Engineer: The target is a BrnT family toxin from Cyanophyceae: MSYLNNVTFFDSVTVFADPYLLIADDTKHSQTEKREQAIGEAESGKILVVVFTRRANSIRIISARPANKKERKLYAQRTTK

The starting nanobody, numbered sequentially along its chain, is: QVQLQESGGGLVQAGGSLRLSCAASGTSYPINLMGWYRQAPGKEREFVATINRGGLEVYADSVKGRFTISRDNAKNTVYLQMNSLKPEDTAVYYCAVGIYRGRLRTYWGQGTQVTVSS

The two are predicted to dock like this:
Amino acid sequence: MSYLNNVTFFDSVTVFADPYLLIADDTKHSQTEKREQAIGEAESGKILVVVFTRRANSIRIISARPANKKERKLYAQRTTK
Amino acid sequence: QVQLQESGGGLVQAGGSLRLSCAASGTSYPINLMGWYRQAPGKEREFVATINRGGLEVYADSVKGRFTISRDNAKNTVYLQMNSLKPEDTAVYYCAVGIYRGRLRTYWGQGTQVTVSS
């Protein structure tokens, strides 16, 4: 699990340690696969958007990327003023 | 200082089972993430499984269905039940915990050897 553009699988997994984690549905109308997004701070200090699927109490990470400016602003609003 | 104590490693035949334990001490902060990573000789450390405070579990594809992670919050201890072991599971297994104090900080154990013989 090496680095690829500064988003590693390790960093993606650590997002789920964030007590301020923001989770939203990523499921589209097609419903071929239920997906969710997590926006949170990884161990690296980066704010990531992690797309995942849920099965019972476990998840499978599909993809991860750095949050864009709008997403980072949304995240910052959750950590209050 | 945060200290991690792993146990339960050893030698086992293919198809066998082992249960790893890791107890965390030296902190009064909640442990937000607990998990296991492994490193085989000459390879990079790879993710195995994690469990957060809410009980959300993440597994590497290579161990899904064979390994089960769990935690005991009263003992600050994480476990890895490893079933149907294969020679490719041979590695040093490292416990890791994430503690959030303004930022997530990851602490690592010394590792415990797991050897799976054919």

Analyst: Every structure and every effect on binding here is a computer prediction, not a measurement.

Engineer: Does swapping the binder's leucine 104 to arginine hurt binding?

Analyst: Yes, predicted binding falls sharply. Leu104, in CDR3, rests against the target's Thr14, Ala17 and Glu43, while the mutant finds no reliable bound position. A long, charged side chain probably suits this partly nonpolar patch poorly, despite the nearby glutamate. The starting design stays as the current lead.

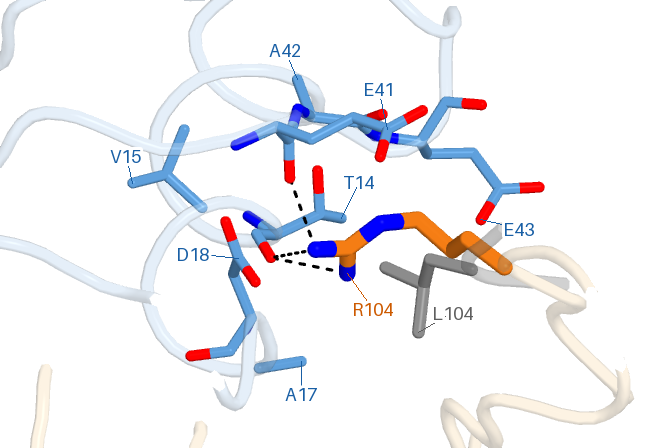
Leucine 104 (gray) to arginine (orange), with target residues in blue, including Thr14, Ala17 and Glu43. Only one of the repeated predictions is pictured each time, with dashes for its possible hydrogen bonds; the text counts only contacts that most of the models share.

Engineer: How do asparagine 52 to threonine, glycine 55 to alanine and tyrosine 100 to aspartate change affinity?

Analyst: They are predicted to lower it greatly, so they are dropped. In CDR2, Thr52 touches target Phe16 but lacks asparagine's hydrogen bond to its backbone, and Ala55 stays peripheral. In CDR3, Tyr100 lies against target Pro19 and Tyr20, whereas aspartate only grazes the proline. Nearby target Asp18 and Glu41 may also repel it, though the three effects can't be separated.

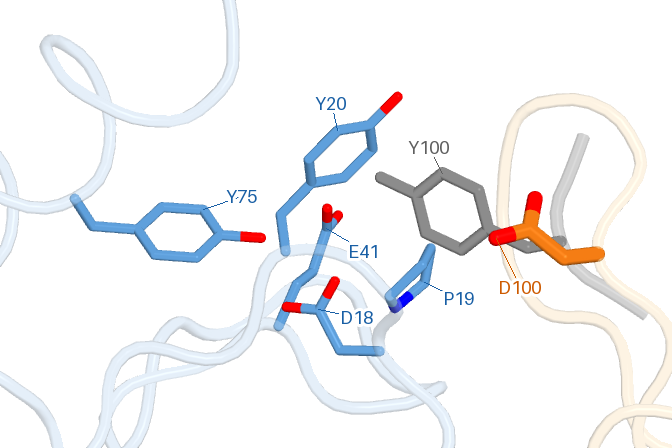
Tyrosine 100 to aspartate, near target Asp18, Pro19, Tyr20 and Glu41.

Engineer: Is binding preserved, improved or reduced after glutamate 57 to threonine?

Analyst: Preserved, in the prediction, and the current lead stands. This CDR2 residue pairs its backbone with those of target Asn57 and Ile59, which either side chain allows. Threonine trades contact with target Ser58 for another hydrogen bond to the Asn57 backbone.

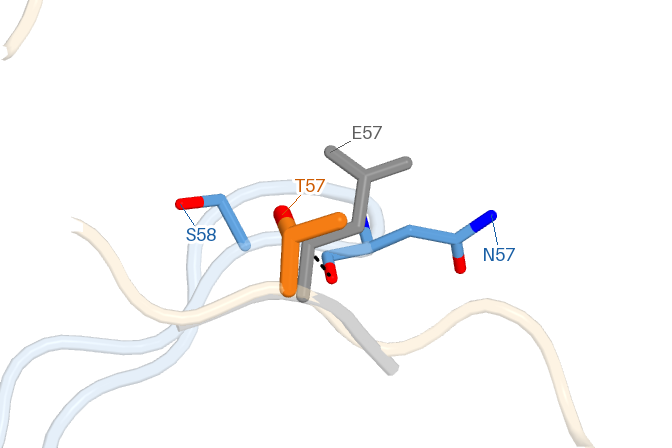
Glutamate 57 to threonine, beside target Asn57 and Ser58.

Engineer: Imagine a mutant with glutamate 57 to aspartate, tyrosine 59 to arginine and leucine 104 to phenylalanine. How would its affinity compare?

Analyst: Its predicted affinity is lower, so it is set aside. Asp57 and Arg59 in CDR2 both hydrogen-bond to target Ser58, and Phe104 keeps leucine's partners. However, binder Leu56 leaves target Phe16 and Ile59 for Asn57. That lost hydrophobic contact may outweigh the new polar ones.

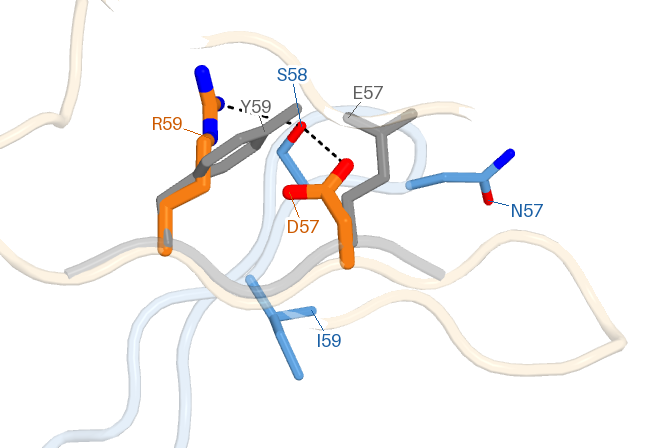
Glutamate 57 to aspartate and tyrosine 59 to arginine, with target Asn57, Ser58 and Ile59.

Engineer: Does asparagine 52 to aspartate hurt binding?

Analyst: Yes, modelled binding weakens, and asparagine stays. Its amide can donate a hydrogen bond to the backbone of target Phe16, which aspartate's carboxylate cannot. The bond disappears, as does binder Leu56's contact with Phe16, plausibly explaining the decline.

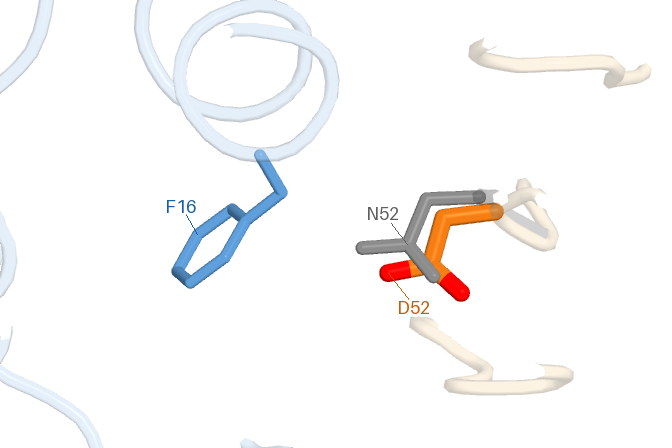
Asparagine 52 to aspartate, next to target Phe16.

Engineer: How does valine 58 to asparagine change affinity?

Analyst: It is predicted to raise it, and this mutant becomes the current lead. Valine, in CDR2, touches target Ile59 and Ile61, while asparagine keeps only Ile59. Binder Leu56 gains target Asn57, but binder Leu33 and Glu57 lose target Thr14 and Ser58, respectively. These contacts don't explain the gain.

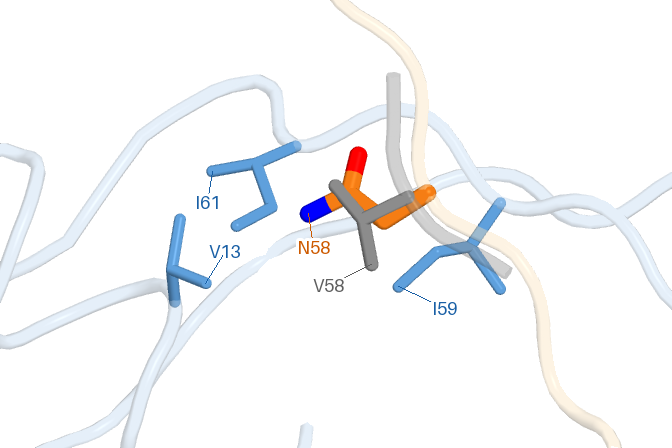
Valine 58 to asparagine, with target Val13, Ile59 and Ile61.

Engineer: Is binding preserved, improved or reduced with glycine 55 to aspartate, leucine 56 to methionine and glutamate 57 to tyrosine?

Analyst: Computed binding is preserved, and these CDR2 swaps aren't kept. Met56 retains target Phe16 and Ile59, leaves Asn57 and reaches Ile23 and Phe52. Tyr57 maintains the backbone pairing and leans on target Asn57, which Asp55 only brushes. The wider reach brings no evident net benefit.

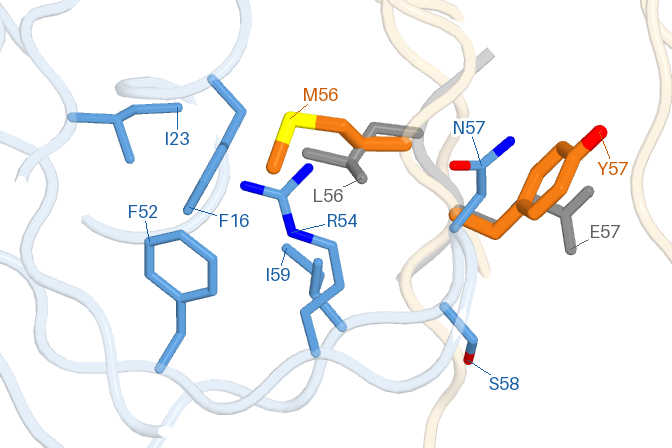
Leucine 56 to methionine and glutamate 57 to tyrosine, with target Phe16, Ile23, Phe52, Asn57 and Ile59.

Engineer: Suppose the current lead takes asparagine 32 to aspartate, leucine 33 to tyrosine and glycine 55 to serine. How would it compare?

Analyst: Expected affinity is far lower, so none carries forward. In CDR1, Asp32 loses asparagine's hydrogen bond to the backbone of target Ala17 and most of its contact there. The bulkier Tyr33 meets target Thr14 and Ala17 instead of Val13 and Ala17, while Ser55 stays marginal. Either CDR1 swap could be responsible.

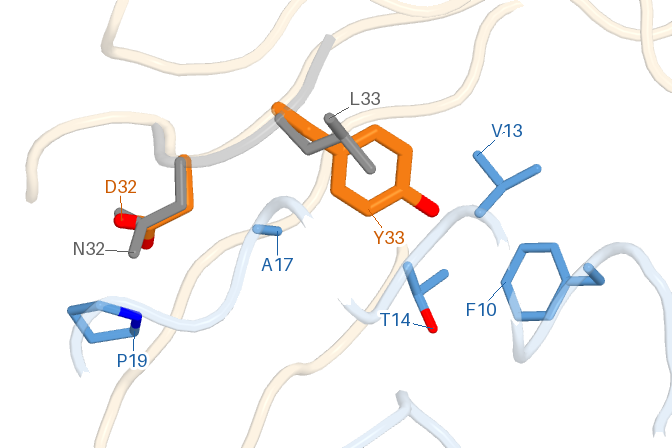
Leucine 33 to tyrosine and asparagine 32 to aspartate, near target Val13, Thr14 and Ala17.

Engineer: Do arginine 103 to valine, arginine 105 to tyrosine and threonine 106 to lysine hurt binding?

Analyst: Yes, severely in the prediction, and the current lead holds. No dependable complex emerges. In the lead's CDR3, both arginines merely skim target Glu43, while Thr106 sits against target Phe10 and Glu43. Lysine may crowd that spot, or losing the arginines may weaken attraction to an acidic surface.

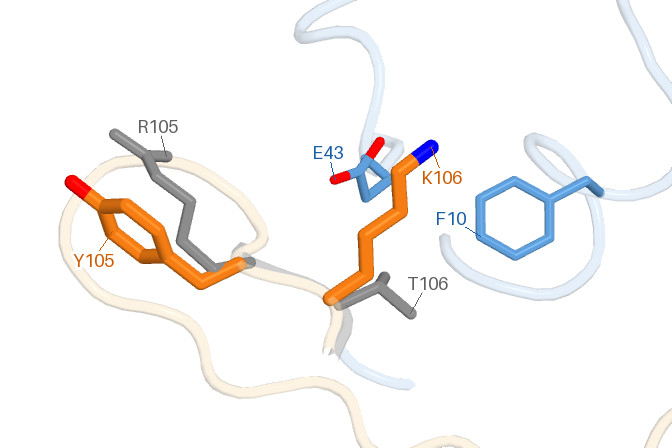
Threonine 106 to lysine and arginine 105 to tyrosine, overlaid on the earlier design's pose, with target Phe10 and Glu43.

Engineer: How do glycine 55 to arginine, glutamate 57 to methionine and asparagine 58 to valine change affinity?

Analyst: They lower the computed affinity and are discarded. Val58 regains target Ile61, and Arg55 hardly engages. Met57 touches target Asn57 and Ser58, but keeps its backbone pairing only with Ile59. Both the reduced pairing and the reversal of the earlier gain at 58 may contribute.

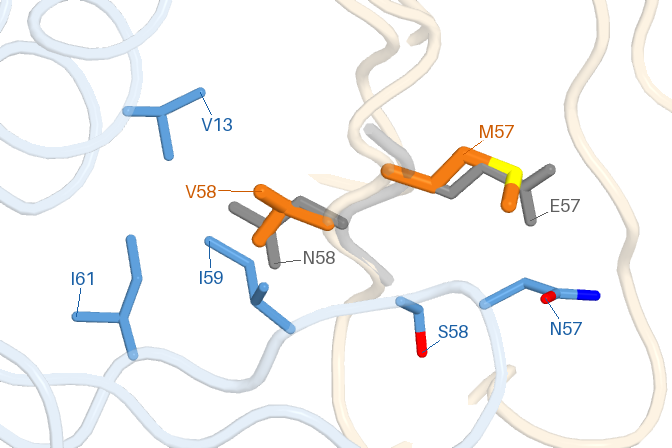
Glutamate 57 to methionine and asparagine 58 to valine, with target Asn57, Ser58, Ile59 and Ile61.

Engineer: Is binding preserved, improved or reduced after tyrosine 100 to arginine?

Analyst: Preserved, as modelled, so the current lead is unchanged. Arginine still lies against target Pro19 and Tyr20, adding salt bridges to Asp18 and Glu41 and a hydrogen bond to Tyr75. Binder Leu33 gains target Phe16, but binder Asn32 loses its bond to target Ala17. That loss, and the cost of stripping water from charges, may offset the gains.

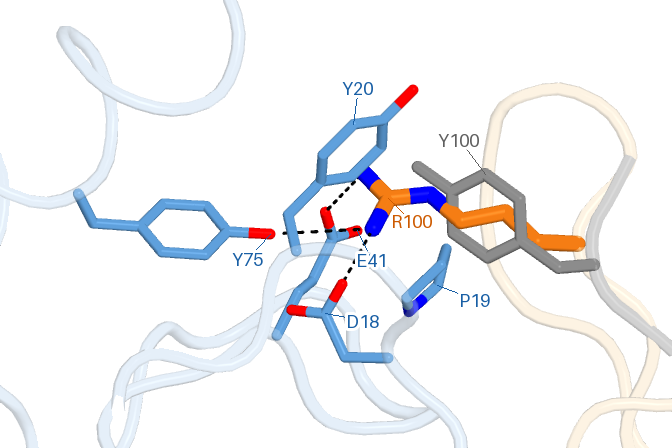
Tyrosine 100 to arginine, among target Asp18, Pro19, Tyr20, Glu41 and Tyr75.

Engineer: Imagine combining glutamate 57 to threonine, glycine 98 to threonine and tyrosine 100 to arginine. How would affinity compare?

Analyst: Predicted affinity is higher, making this the current lead. Thr57 adds hydrogen bonds to target Ser58 and the Asn57 backbone. In CDR3, Thr98 reaches target Ala17 where glycine has no stable contact, and Arg100 forms salt bridges with target Asp18 and Glu41.

Elsewhere, binder Gly55 bonds to target Asn57, and Leu104 exchanges target Thr14 for Ala42. Binder Asn52 loses its bond to target Phe16, and binder Asp61 its salt bridge to target Arg60. The swaps at 57 and 100 are each neutral alone, so the gain could come from Thr98 or from the combination.

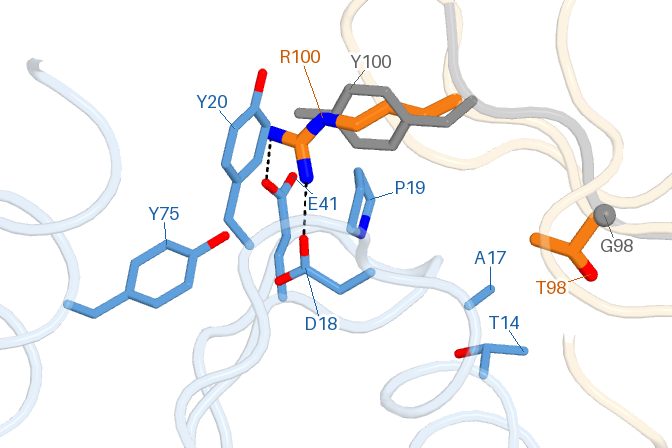
Tyrosine 100 to arginine and glycine 98 to threonine, with target Ala17, Asp18, Pro19, Tyr20 and Glu41.

Engineer: Does threonine 57 to serine hurt binding?

Analyst: No, predicted binding is essentially unchanged, and threonine stays. Serine keeps the backbone pairing and the extra bond to target Asn57. The bond to target Ser58 goes, as does binder Gly55's to Asn57, suggesting that neither is essential.

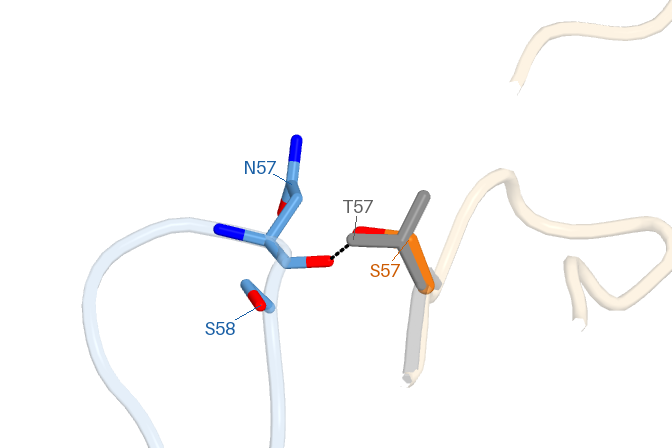
Threonine 57 to serine, beside target Asn57 and Ser58.

Engineer: How do asparagine 58 to isoleucine, arginine 103 to glycine and leucine 104 to isoleucine change affinity?

Analyst: They are expected to leave it about the same, and aren't adopted. Ile58 touches target Phe16 as well as Ile59, and position 103 remains peripheral. Ile104 leaves target Ala17, keeps Ala42 and Glu43, and adds Asp18 and Glu41. A similarly sized aliphatic residue seems acceptable at 104, at least in this company.

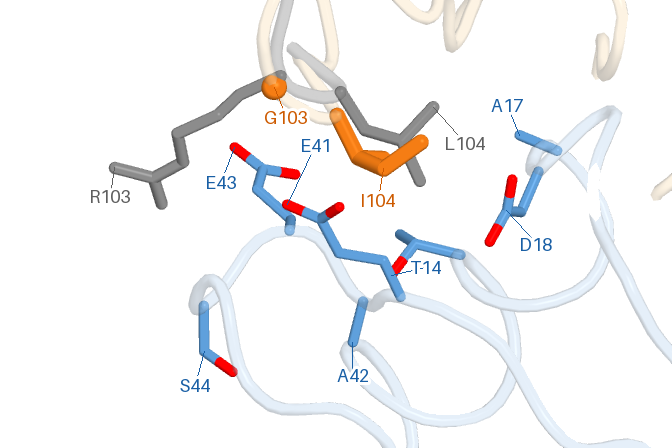
Leucine 104 to isoleucine and arginine 103 to glycine, near target Ala17, Asp18, Glu41, Ala42 and Glu43.

Engineer: Is binding preserved, improved or reduced with threonine 57 to isoleucine, asparagine 58 to leucine and arginine 100 to tyrosine?

Analyst: Modelled binding is preserved, leaving the current lead in place. Ile57 loses the hydrogen bonds to target Asn57 and Ser58, and Tyr100 gives up the salt bridges. In possible compensation, Leu58 reaches target Ile61, while binder Asn52 and Asp61 recover their bonds to target Phe16 and Arg60.

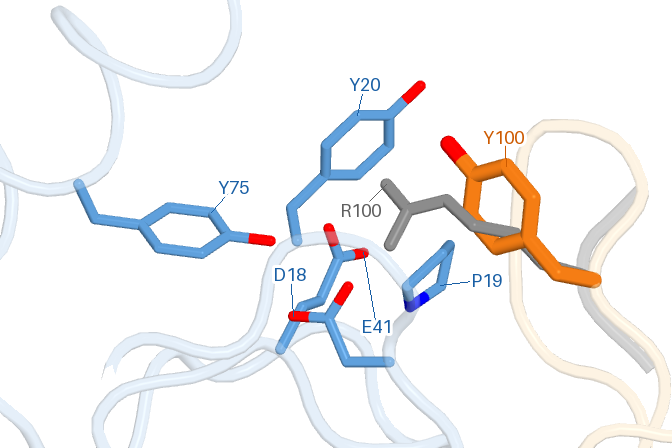
Arginine 100 to tyrosine, among target Asp18, Pro19, Tyr20 and Glu41.

Engineer: Picture a mutant with asparagine 32 to lysine, leucine 33 to histidine and leucine 104 to tyrosine. How would it compare?

Analyst: Its computed affinity is far lower, and it is dropped. All three original residues meet target Ala17, and the mutant has no convincing bound arrangement. Larger, more polar side chains may not fit around that small alanine, but no single swap can be blamed.

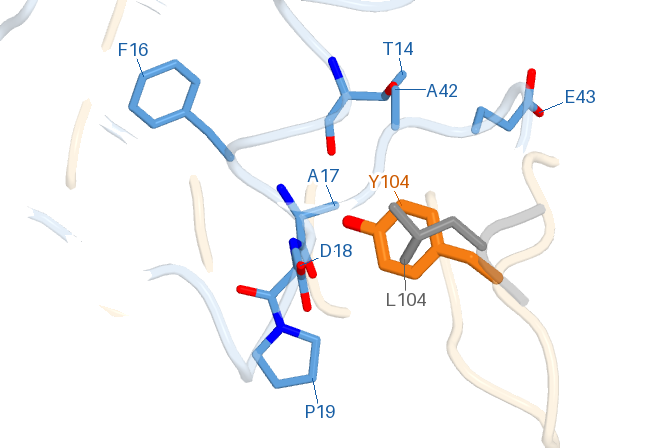
Leucine 104 to tyrosine, overlaid on the earlier design's pose, with target Ala17, Ala42 and Glu43.

Engineer: Do leucine 56 to valine, tyrosine 59 to isoleucine and leucine 104 to lysine hurt binding?

Analyst: Yes, the predicted loss is large, so the current lead remains. The mutant can't be placed reliably on the target. In the lead, Leu56 touches target Asn57 and Ile59, Tyr59 hardly engages, and Leu104 meets target Ala17, Ala42 and Glu43. Lysine is a likely culprit given the arginine result at 104, though shortening Leu56 may also matter.

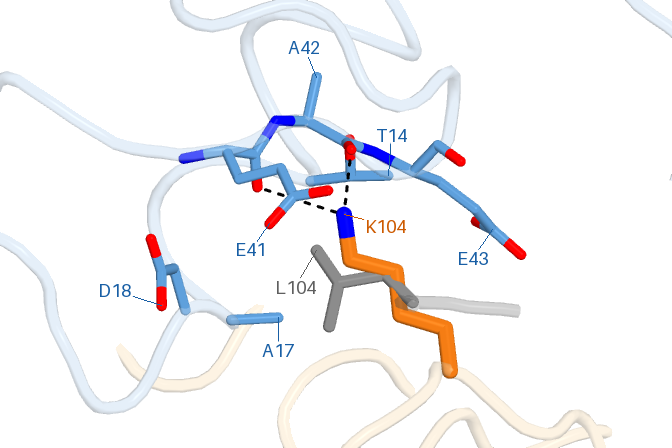
Leucine 104 to lysine, near target Ala17, Ala42 and Glu43.

Engineer: Which design is best overall?

Analyst: The current lead, which is predicted to bind far better than the start, with a confidently modelled interface. It carries glutamate 57 to threonine, valine 58 to asparagine, glycine 98 to threonine and tyrosine 100 to arginine.

Its sequence is: QVQLQESGGGLVQAGGSLRLSCAASGTSYPINLMGWYRQAPGKEREFVATINRGGLTNYADSVKGRFTISRDNAKNTVYLQMNSLKPEDTAVYYCAVTIRRGRLRTYWGQGTQVTVSS

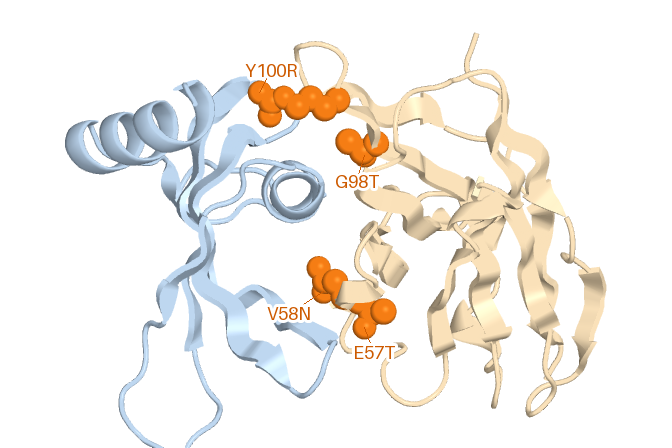
The whole final complex, with the target pale blue, the binder pale orange and side chains that differ from the start as orange spheres.

Engineer: What does this target want from a binder?

Analyst: The predictions favor a close fit around target Ala17, supplied by binder Asn32, Leu33, Thr98 and Leu104. Position 104 does best with leucine or isoleucine. The framework aromatics Tyr37, Phe47 and Trp108 cover the target's helical Phe9, Phe10 and Val13, though no mutant tests them.

In CDR2, the predictions favor backbone pairing with target Asn57 and Ile59, and binder position 57 accepts several side chains. Leucine or methionine suits 56. Asparagine beats valine at 58 for unclear reasons, while isoleucine and leucine are tolerated in combinations. At 100, arginine or tyrosine can cover target Pro19 and Tyr20, and added salt bridges alone bring no predicted gain.

The clearest things to avoid are positive charge at 104 and aspartate at 52. Combined swaps also argue, less directly, against aspartate at 100, charge at 32, aromatic rings at 33 or 104, and lysine at 106.